Redesigning a nanobody against thiamine-phosphate synthase

The target was thiamine-phosphate synthase from Bacillota, an enzyme of vitamin B1 biosynthesis. The site comprised an N-terminal helix and the helices and loops beside it, a surface with both hydrophobic and charged side chains. All structures and outcomes here came from computational prediction and may not reflect real binding.

Target sequence: MTKEEHVKHLLEDPVYAIMGNEELCLGRSNMDVAKELIAAGVTIIQYREKHKKWRAKYEETKAIAQLCHDHNVTFIMNDSTDLAIACGADGIHVGQDDAPAQIVRQLAGPDVFIGVSTNTIDEMKQALADGADYVGFGPMFPTQSKKDADEVVTPEAKAYALHYELPVVTIGGVSLENIRSLYDEGFRSFAMISAIVGQKDIKGAVEKIRQTLGC

Starting nanobody sequence: QVQLVESGGGSVQAGGSLRLSCAASGNTFRIRAMGWFRQGPGKEREGVASIRLDDGITYYTDSVKGRFTISQDNAKNTIYLQMNSLKPEDTAMYFCAGMLFAGLLTFRPEYFIYWGRGTQVTVSS

The predicted pose of the binder on its target:
């Protein structure tokens, strides 16, 4: 897949699915969740798993990456550049304390699709300068899961993000109940974990989101 | 689906003018920015001008500044490129493109996910 196809997957469908934490997926295996996401017509999936050791993650993500590629789904690895290369991920998503996008590109090559987590205008400016392909921007709403008491993005940062030079994926507390307000402000891509993979009926959850947004 | 259809191309002598149009149809409400690219014989495709649809802010590549004007008609889902003081080096296939975010400075083709078929502009000496 080309970078153009990854951008299309990122923006044309509003759903950016994050998976990998089986505790948040009602006890389903990550492979089964990936199959359900693909069956729901999701076109971009991030694997974000924080507890398994490298070899266990590698075996799992090599299989999931192959499944994604067989169905023309963009597969994004969270944090780990070496694991992303080893499993054949299309892209890598890094936070502010991870390898900067310039280094990720040096290691993984010119065609890797790189996302960077951001909260502030300065972070978004730096991500652009570092050669990111898109940014995650959040938290958009209060959320329980972030250390460091990450504050909801400021109105000024939101205004900046709406005209940012790269694609913006909103994240942090996004759900069926609030996603329309973000859409009405002008956001187009929405990263979600529990709102999708935390649902018993993943396909139904994705359909409701698309209907809500007129997609 | 989104469709973009260019029109208004043709042949003109140097110093002349042409006005290109690009009509968008289908599911167009998601488009946040549109622009014009061009590709001359044996050359890479390059950005020409772009416009943010929500506020009308524009950007131009340096070689067309002061000669070309991009504009929009929101009621018709159409953008225009007024090309004045045309030069032989403006000869190219001109493509309309659409983008689902509002970054004007990118001119990276991979970020424009909707493309028209193009319209030919030929400027003779």
């Amino acid at each position: 897949m080309t970078k153009e196809e990854h951008v299309k997957h990122l923006l044309e469908d509003p759903v950016y699915a994050i998976m990998g934490n089986e505790e948040l997926c009602l006890g389903r295996s990550n492979m089964d969740v990936a199959k359900e996401l693909i069956a729901a017509g999701v076109t971009i999936i991030q694997y974000r798993e924080k507890h398994k050791k490298w070899r266990a993650k590698y075996e799992e993500t090599k299989a999931i990456a192959q499944l994604c590629h067989d169905h023309n789904v963009t597969f994004i690895m969270n944090d780990s550049t070496d694991l992303a290369i080893a499993c054949g991920a299309d892209g890598i998503h890094v936070g502010q304390d991870d390898a900067p996008a310039q280094i990720v590109r040096q290691l993984a090559g010119p065609d890797v699709f790189i996302g960077v987590s951001t909260n502030t205008i300065d972070e978004m400016k730096q991500a652009l300068a570092d050669g990111a392909d898109y940014v995650g921007f959040g938290p958009m709403f209060p959320t329980q899961s972030k250390k460091d008491a990450d504050e909801v993005v400021t109105p000024e940062a939101k205004a900046y993000a709406l005209h940012y030079e790269l694609p913006v994926v909103t994240i942090g507390g996004v759900s069926l109940e609030n996603i329309r307000s973000l859409y009405d402000e002008g956001f187009r891509s929405f990263a979600m974990i529990s709102a999708i993979v935390g649902q018993k009926d993943i396909k139904g959850a994705v359909e409701k989101i698309r209907q809500t947004l007129g997609c | 689906q989104v469709q973009l259809v260019e029109s208004g191309g043709g042949s003109v002598q140097a110093g002349g003018s042409l006005r290109l149009s690009c009509a968008a149809s289908g599911n167009t409400f998601r488009i946040r920015a549109m622009g014009w690219f061009r590709q001359g014989p044996g050359k890479e495709r390059e950005g020409v001008a772009s416009i943010r649809l929500d506020d009308g802010i524009t950007y131009y590549t340096d070689s067309v500044k002061g000669r070309f004007t991009i504009s929009q008609d929101n009621a018709k889902n159409t953008i225009y490129l007024q090309m004045n003081s045309l030069k032989p080096e403006d000869t190219a296939m001109y493509f309309c493109a659409g983008m689902l975010f509002a970054g004007l400075l990118t001119f990276r083709p991979e970020y424009f996910i909707y493309w028209g078929r193009g319209t030919q502009v030929t400027v003779s000496s």

Residues are numbered sequentially along each chain, not by an antibody numbering scheme. The starting nanobody met the target mainly through its third complementarity-determining region (CDR3), with some contacts from CDR1 and CDR2. All mutations were in the nanobody, and each trial was made from, and compared with, the best design so far.

In the first trial, predicted binding after Ile31Phe/Leu100Gly was much weaker. Leu100 in CDR3 had rested against the target's Leu11 and Glu12, whereas Ile31 in CDR1 had made no lasting contact. Glycine removes the side chain and loosens the backbone, either of which might have hurt. The variant could not be placed reliably on the target, so the cause remained uncertain.

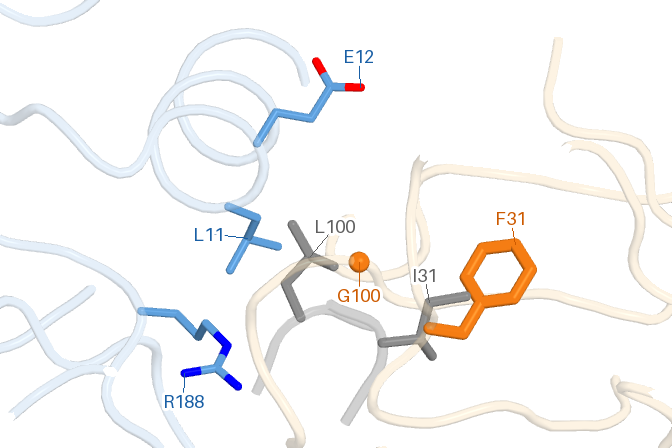
Leu100Gly and Ile31Phe are shown with target Leu11, Glu12 and Arg188, with old side chains in gray, new ones in orange and target residues in blue. Dashes in these pictures mark polar contacts in a single prediction; the text goes by what most predictions agree on, which may be fewer bonds.

Between the starting design and the Arg32Ser/Phe101Trp/Leu105Pro variant, the better predicted binder was the starting design, by far. Arg32 had hydrogen-bonded to the backbone of target Gly186, Phe101 had lain against target Leu11 and Glu165 to Pro167, and the backbone of Leu105 had bonded to target Glu165. Serine is short, tryptophan is bulky and proline lacks an amide hydrogen, so each could have disrupted a contact. No dependable complex emerged to distinguish them.

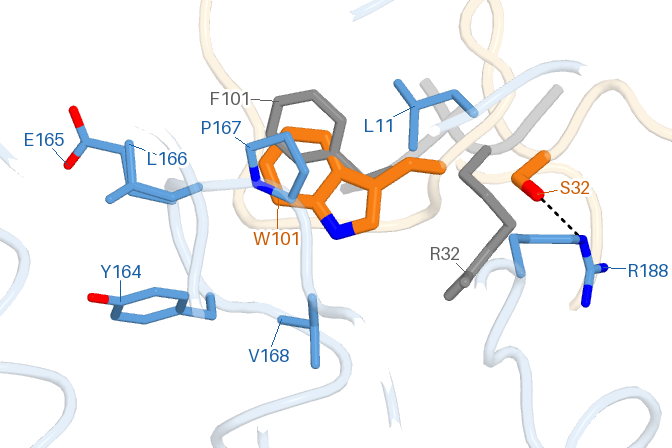
Phe101Trp and Arg32Ser are shown with target Leu11, Tyr164 to Val168 and Arg188.

Introduced into the starting design, Phe101Ile/Leu104Ile/Glu110Tyr/Ile113Leu produced a predicted gain in binding and was carried forward. Tyr110 kept the glutamate's contacts with target Lys3 and Glu4, reached Val7 and hydrogen-bonded to Asp133. Replacing a negative charge near acidic residues with a ring and hydroxyl plausibly helped, although the mutations were not separated. Ile101 retained the hydrophobic contacts but left target Glu165, while Ile104 and Leu113 behaved like their predecessors. Elsewhere, the nanobody's Gly103 formed a backbone-to-backbone hydrogen bond with target Tyr164, Arg30 bonded to the backbone of target Leu11, and Arg32 switched from the backbone of target Gly186 to that of Leu162.

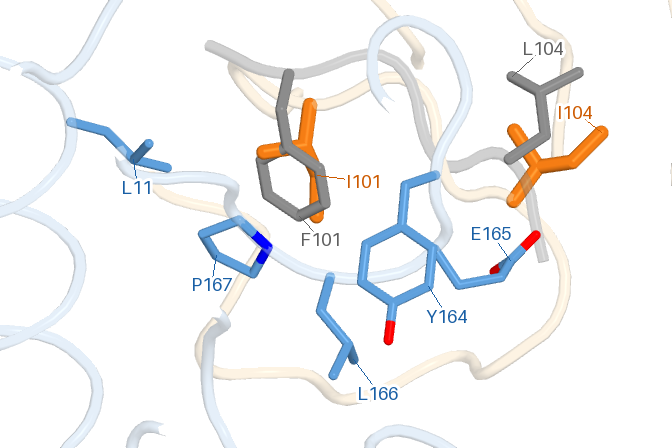
Phe101Ile and Leu104Ile are shown with target Leu11 and Tyr164 to Pro167.

Binding after Tyr110Glu/Leu113Pro was predicted to be much weaker. Restoring glutamate gave up the contact with target Val7 and the bond to Asp133. Pro113 touched only Lys8, where leucine had also covered Val7 and Glu12, and the nanobody's Arg32 lost its bond to target Leu162. Both mutations withdrew from Val7, suggesting that covering this hydrophobic side chain mattered.

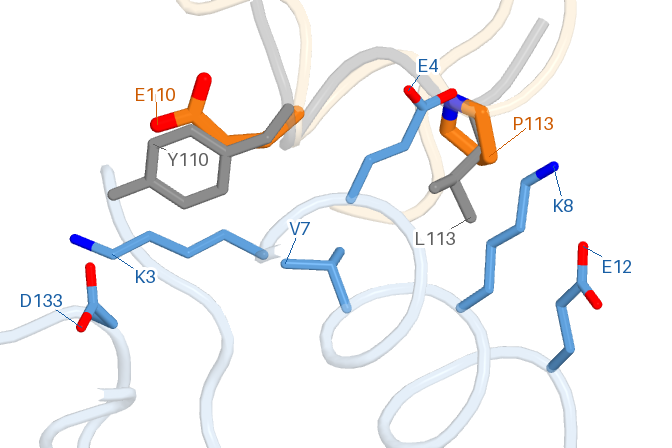
Tyr110Glu and Leu113Pro are shown with target Lys3, Glu4, Val7, Lys8, Glu12 and Asp133.

Neither the best design so far nor its Arg30Ile/Ile101Phe variant was clearly the better predicted binder, and the mutations were not kept. Ile30 gave up the bond to the backbone of target Leu11 but also removed a positive charge near target Arg188. Phe101 touched the same hydrophobic residues as isoleucine, along with Glu165. That patch appeared to accept either side chain.

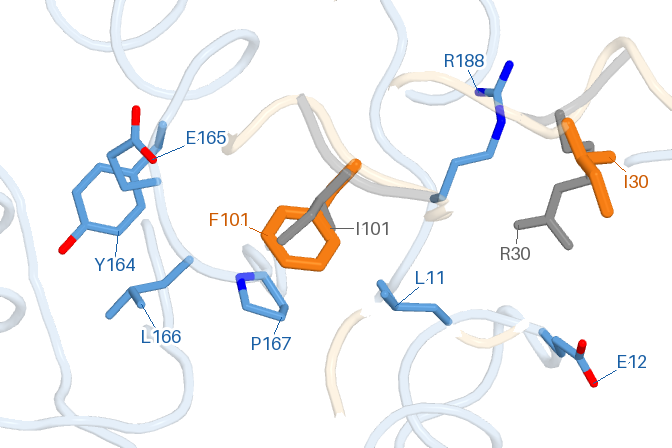
Ile101Phe and Arg30Ile are shown with target Leu11, Glu12, Tyr164 to Pro167 and Arg188.

The mutations Arg30Tyr/Leu100Tyr/Tyr111Lys produced a large loss in predicted binding. Tyr111 had lain against target Val7, Leu166 and Pro167 and bonded to the backbone of Asp133, and a lysine charge would be costly in such hydrophobic surroundings. The new tyrosines might also have crowded target Leu11, which both Arg30 and Leu100 had contacted. Without a credible modelled complex, these explanations remained conjecture.

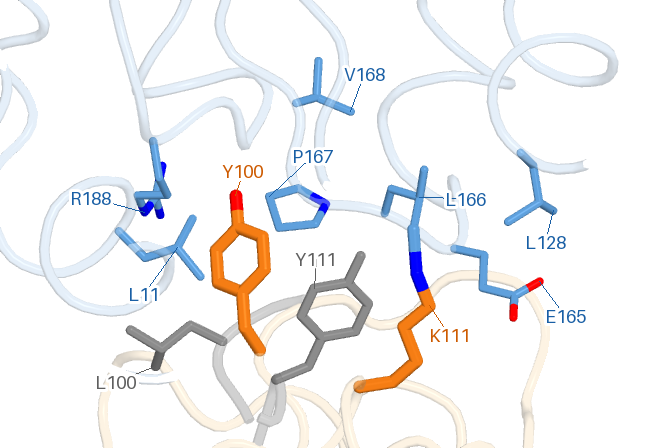
Tyr111Lys and Leu100Tyr are shown with target Leu11, Leu128, Glu165 to Val168 and Arg188.

Predicted binding after Asp54Glu/Tyr111Leu was stronger, and this variant became the best design so far. Glu54 in CDR2 preserved the hydrogen bond to target His163 with a longer side chain. Leu111 stayed against target Val7 and Pro167 but gave up Leu166 and the bond to Asp133. The nanobody's Thr106 regained a backbone bond to target Glu165, while Leu113 lost contact with target Glu12. The smaller leucine may have let CDR3 settle differently, but the contacts did not fully explain the gain.

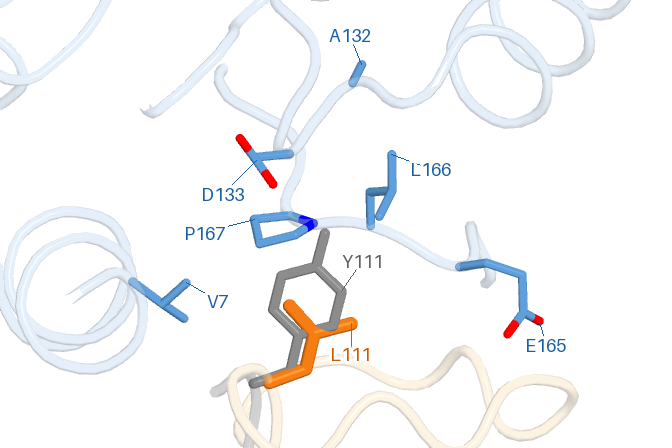
Tyr111Leu is shown with target Val7, Ala132, Asp133 and Glu165 to Pro167.

Compared with its Arg52Ser/Phe112Asn variant, the best design so far was much the better predicted binder. Arg52 had leaned on target His163; serine did not, and the neighboring Glu54 lost its bond to that histidine. Phe112 had only grazed target Glu4, and asparagine made no stable contact. The nanobody's Arg32 also shifted from target Leu162 toward Gly186 and the like-charged Arg188, and Ile101 left target Leu166. Arg52 may have helped position CDR2, though Phe112 could have supported the shape of CDR3.

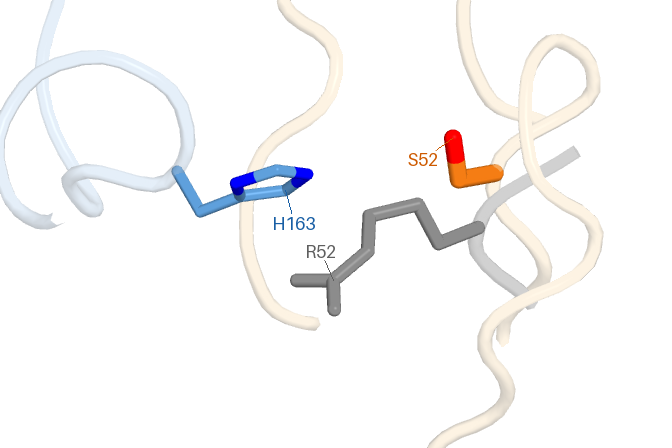
Arg52Ser is shown with target His163.

Introducing Arg30Asn/Ile104Phe caused a large predicted loss in binding. Arg30 had bonded to the backbones of target Leu11 and Glu12, whereas asparagine merely brushed Tyr183 and Arg188. Phe104 lost the backbone bond to target Glu165, and the bonds from the nanobody's Gly103 and Arg32 disappeared too. Since Arg30 had earlier been replaced without evident cost, distortion of CDR3 by the bulky ring seemed the likelier cause.

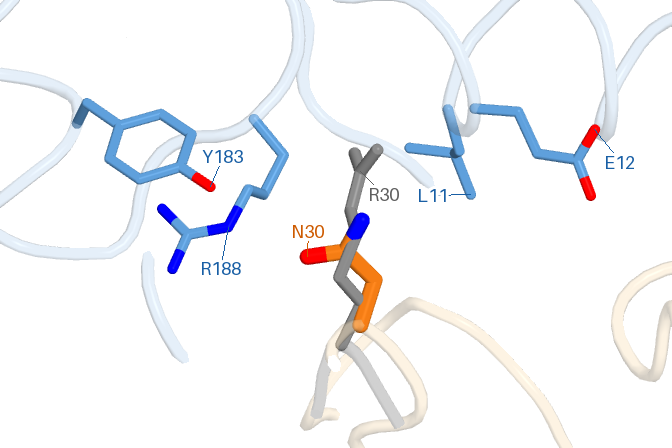
Arg30Asn is shown with target Leu11, Glu12, Tyr183 and Arg188.

Binding after Ile57Ser/Met99Lys/Leu105Lys was predicted to be stronger, and all three mutations were carried forward. Positions 57 and 99 made no persistent target contact before or after. Lys105 kept the backbone bond and packing that leucine had made with target Glu165, while the nanobody's Arg30 and Leu100 lost contacts with target Glu12. A positive charge beside Glu165 might have been favorable, but no salt bridge appeared, and the contacts left the gain unexplained.

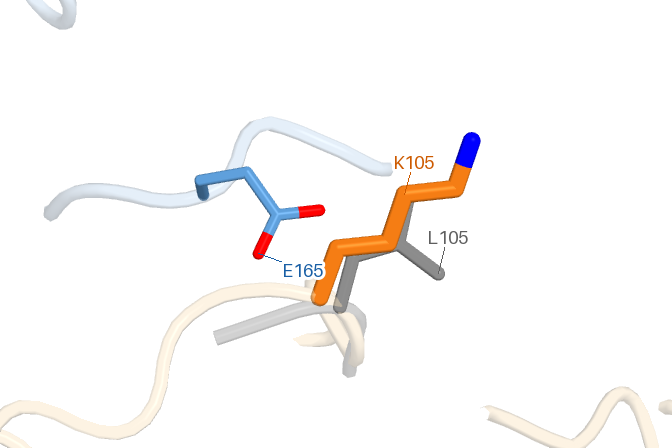
Leu105Lys is shown with target Glu165.

Of the best design so far and the Glu54Leu/Tyr110Ile/Leu111Val variant, the former was the better predicted binder. Leu54 could not hydrogen-bond to target His163. Ile110 still covered target Lys3, Glu4 and Val7 but had no hydroxyl for Asp133. Val111 touched Pro167, by then the leucine's only steady partner. The nanobody's Arg108 also lost a bond to the backbone of target Ala132. The missing polar contacts offered a plausible explanation.

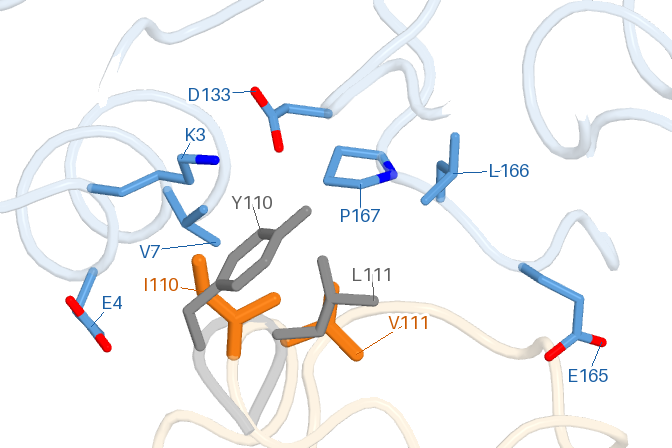
Tyr110Ile and Leu111Val are shown with target Lys3, Glu4, Val7, Asp133 and Glu165 to Pro167.

The mutations Arg30Ile/Pro109Leu produced essentially no net change in predicted binding and were not retained. Ile30 again gave up the bond to target Leu11, and position 109 in CDR3 had no consistent contact with either side chain. The nanobody's Leu100 and Leu113 picked up contacts with target Glu12 and Glu4, respectively. As before, the Arg30 bond appeared dispensable.

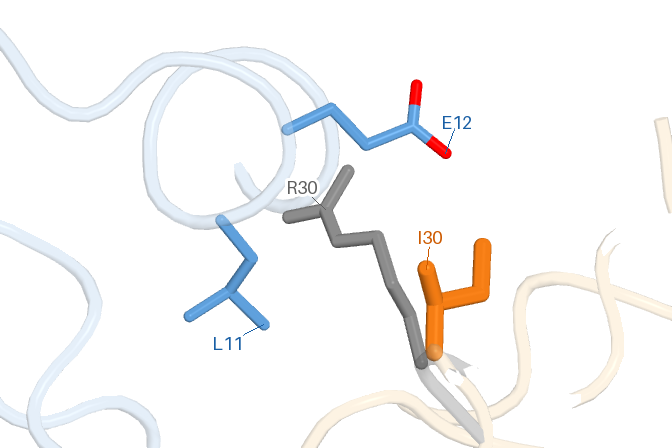
Arg30Ile is shown with target Leu11 and Glu12.

Predicted binding after Arg32Gly/Gly103Leu/Leu113Phe/Tyr114Asn was far weaker. All four original residues had engaged the target: Arg32 and Gly103 bonded to the backbones of Leu162 and Tyr164, Leu113 lay against Val7 and Lys8, and Tyr114 bonded to Glu12. The variant had no trustworthy placement, so no single mutation could be blamed.

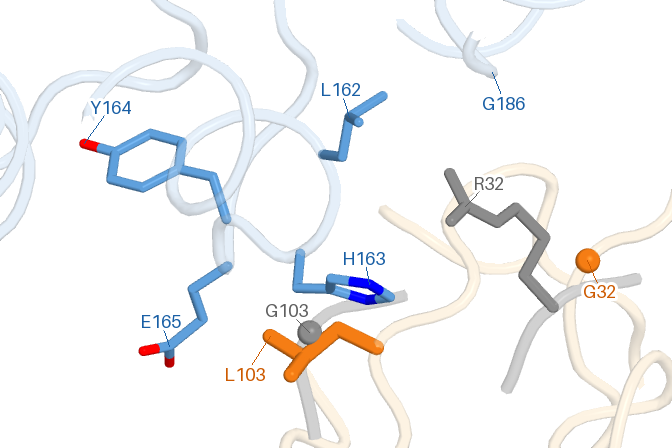
Gly103Leu and Arg32Gly are shown with target Leu162 to Glu165 and Gly186.

Against the Glu54Ser/Lys105Arg/Tyr110Leu/Leu111Phe variant, the best design so far was the better predicted binder. Ser54 and Leu110 lost the bonds to target His163 and Asp133, while Arg105 behaved like lysine. Phe111 reached Val7 and Leu166 as well as Pro167, but the nanobody's Ile101 and Leu113 lost contact with target Leu11 and Val7, respectively. The ring's extra packing apparently did not offset these losses.

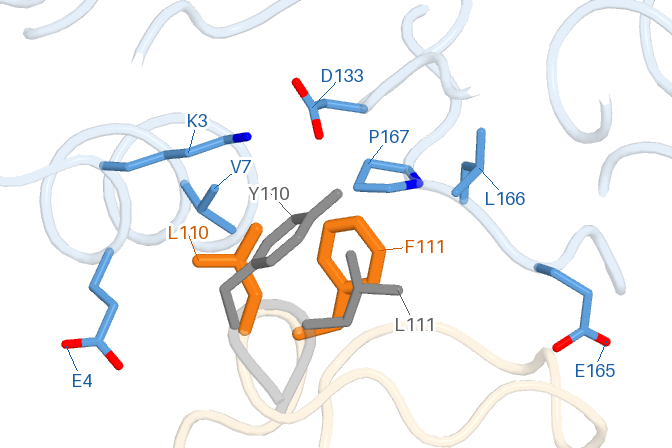
Tyr110Leu and Leu111Phe are shown with target Lys3, Glu4, Val7, Asp133 and Glu165 to Pro167.

Introduced into the best design so far, Glu54Ser/Gly103His produced a large predicted loss in binding. Ser54 again missed target His163. His103 bonded to the backbone of His163 and touched Tyr164 and Glu165, but lost glycine's backbone pairing with Tyr164. The neighboring Ile101 and Ala102 left target Pro167 and His163, respectively. Because Ser54 had previously accompanied a smaller loss, the added bulk at position 103 probably contributed by displacing the loop.

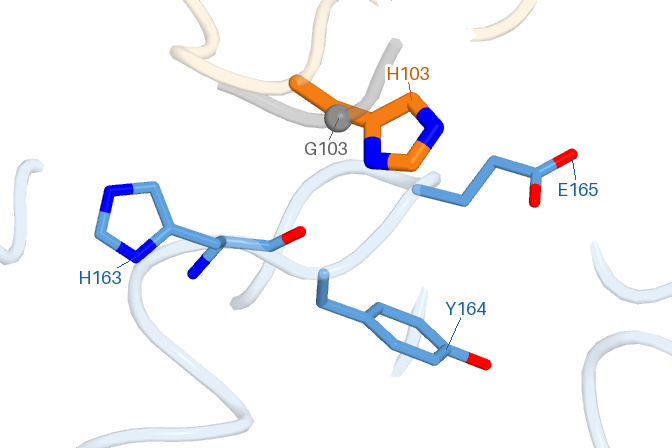
Gly103His is shown with target His163, Tyr164 and Glu165.

The best design overall came from the tenth trial and carried Asp54Glu/Ile57Ser/Met99Lys/Phe101Ile/Leu104Ile/Leu105Lys/Glu110Tyr/Tyr111Leu/Ile113Leu. It was predicted to bind far better than the starting nanobody, and its interface was modelled with confidence.

Final nanobody sequence: QVQLVESGGGSVQAGGSLRLSCAASGNTFRIRAMGWFRQGPGKEREGVASIRLEDGSTYYTDSVKGRFTISQDNAKNTIYLQMNSLKPEDTAMYFCAGKLIAGIKTFRPYLFLYWGRGTQVTVSS

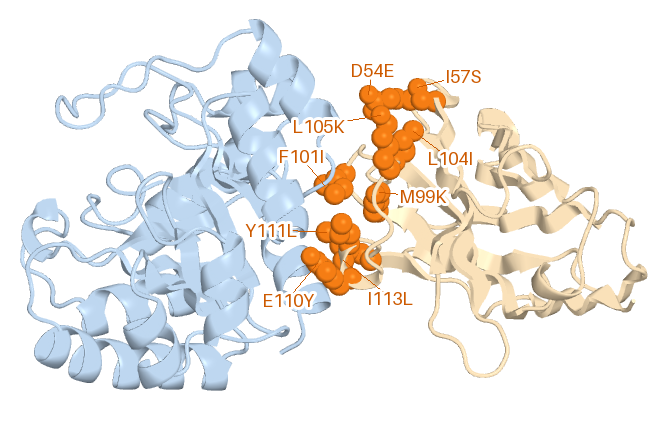
The final complex is shown with the target in pale blue, the nanobody in pale orange and side chains that differ from the start as orange spheres.

For this target, the predictions favored a CDR3 that laid hydrophobic side chains over Val7, Leu11, Leu166 and Pro167 while bonding through its backbone to Tyr164 and Glu165. In the nanobody, that meant leucine at 100, 111 and 113, isoleucine or phenylalanine at 101, glycine at 103, an aliphatic residue at 104 and lysine at 105. The favored polar anchors were Tyr110 to target Asp133 and an acidic residue at 54, flanked by Arg52, to target His163. Arg32 and Tyr114 also supplied hydrogen bonds, whereas Arg30 could give way to isoleucine. The predictions disfavored designs with bulk at 103 or 104, proline at 105 or 113, glycine or tyrosine at 100, lysine at 111, or no hydrogen bonds from 54 and 110. Because mutations always came in groups, these preferences remained inferences.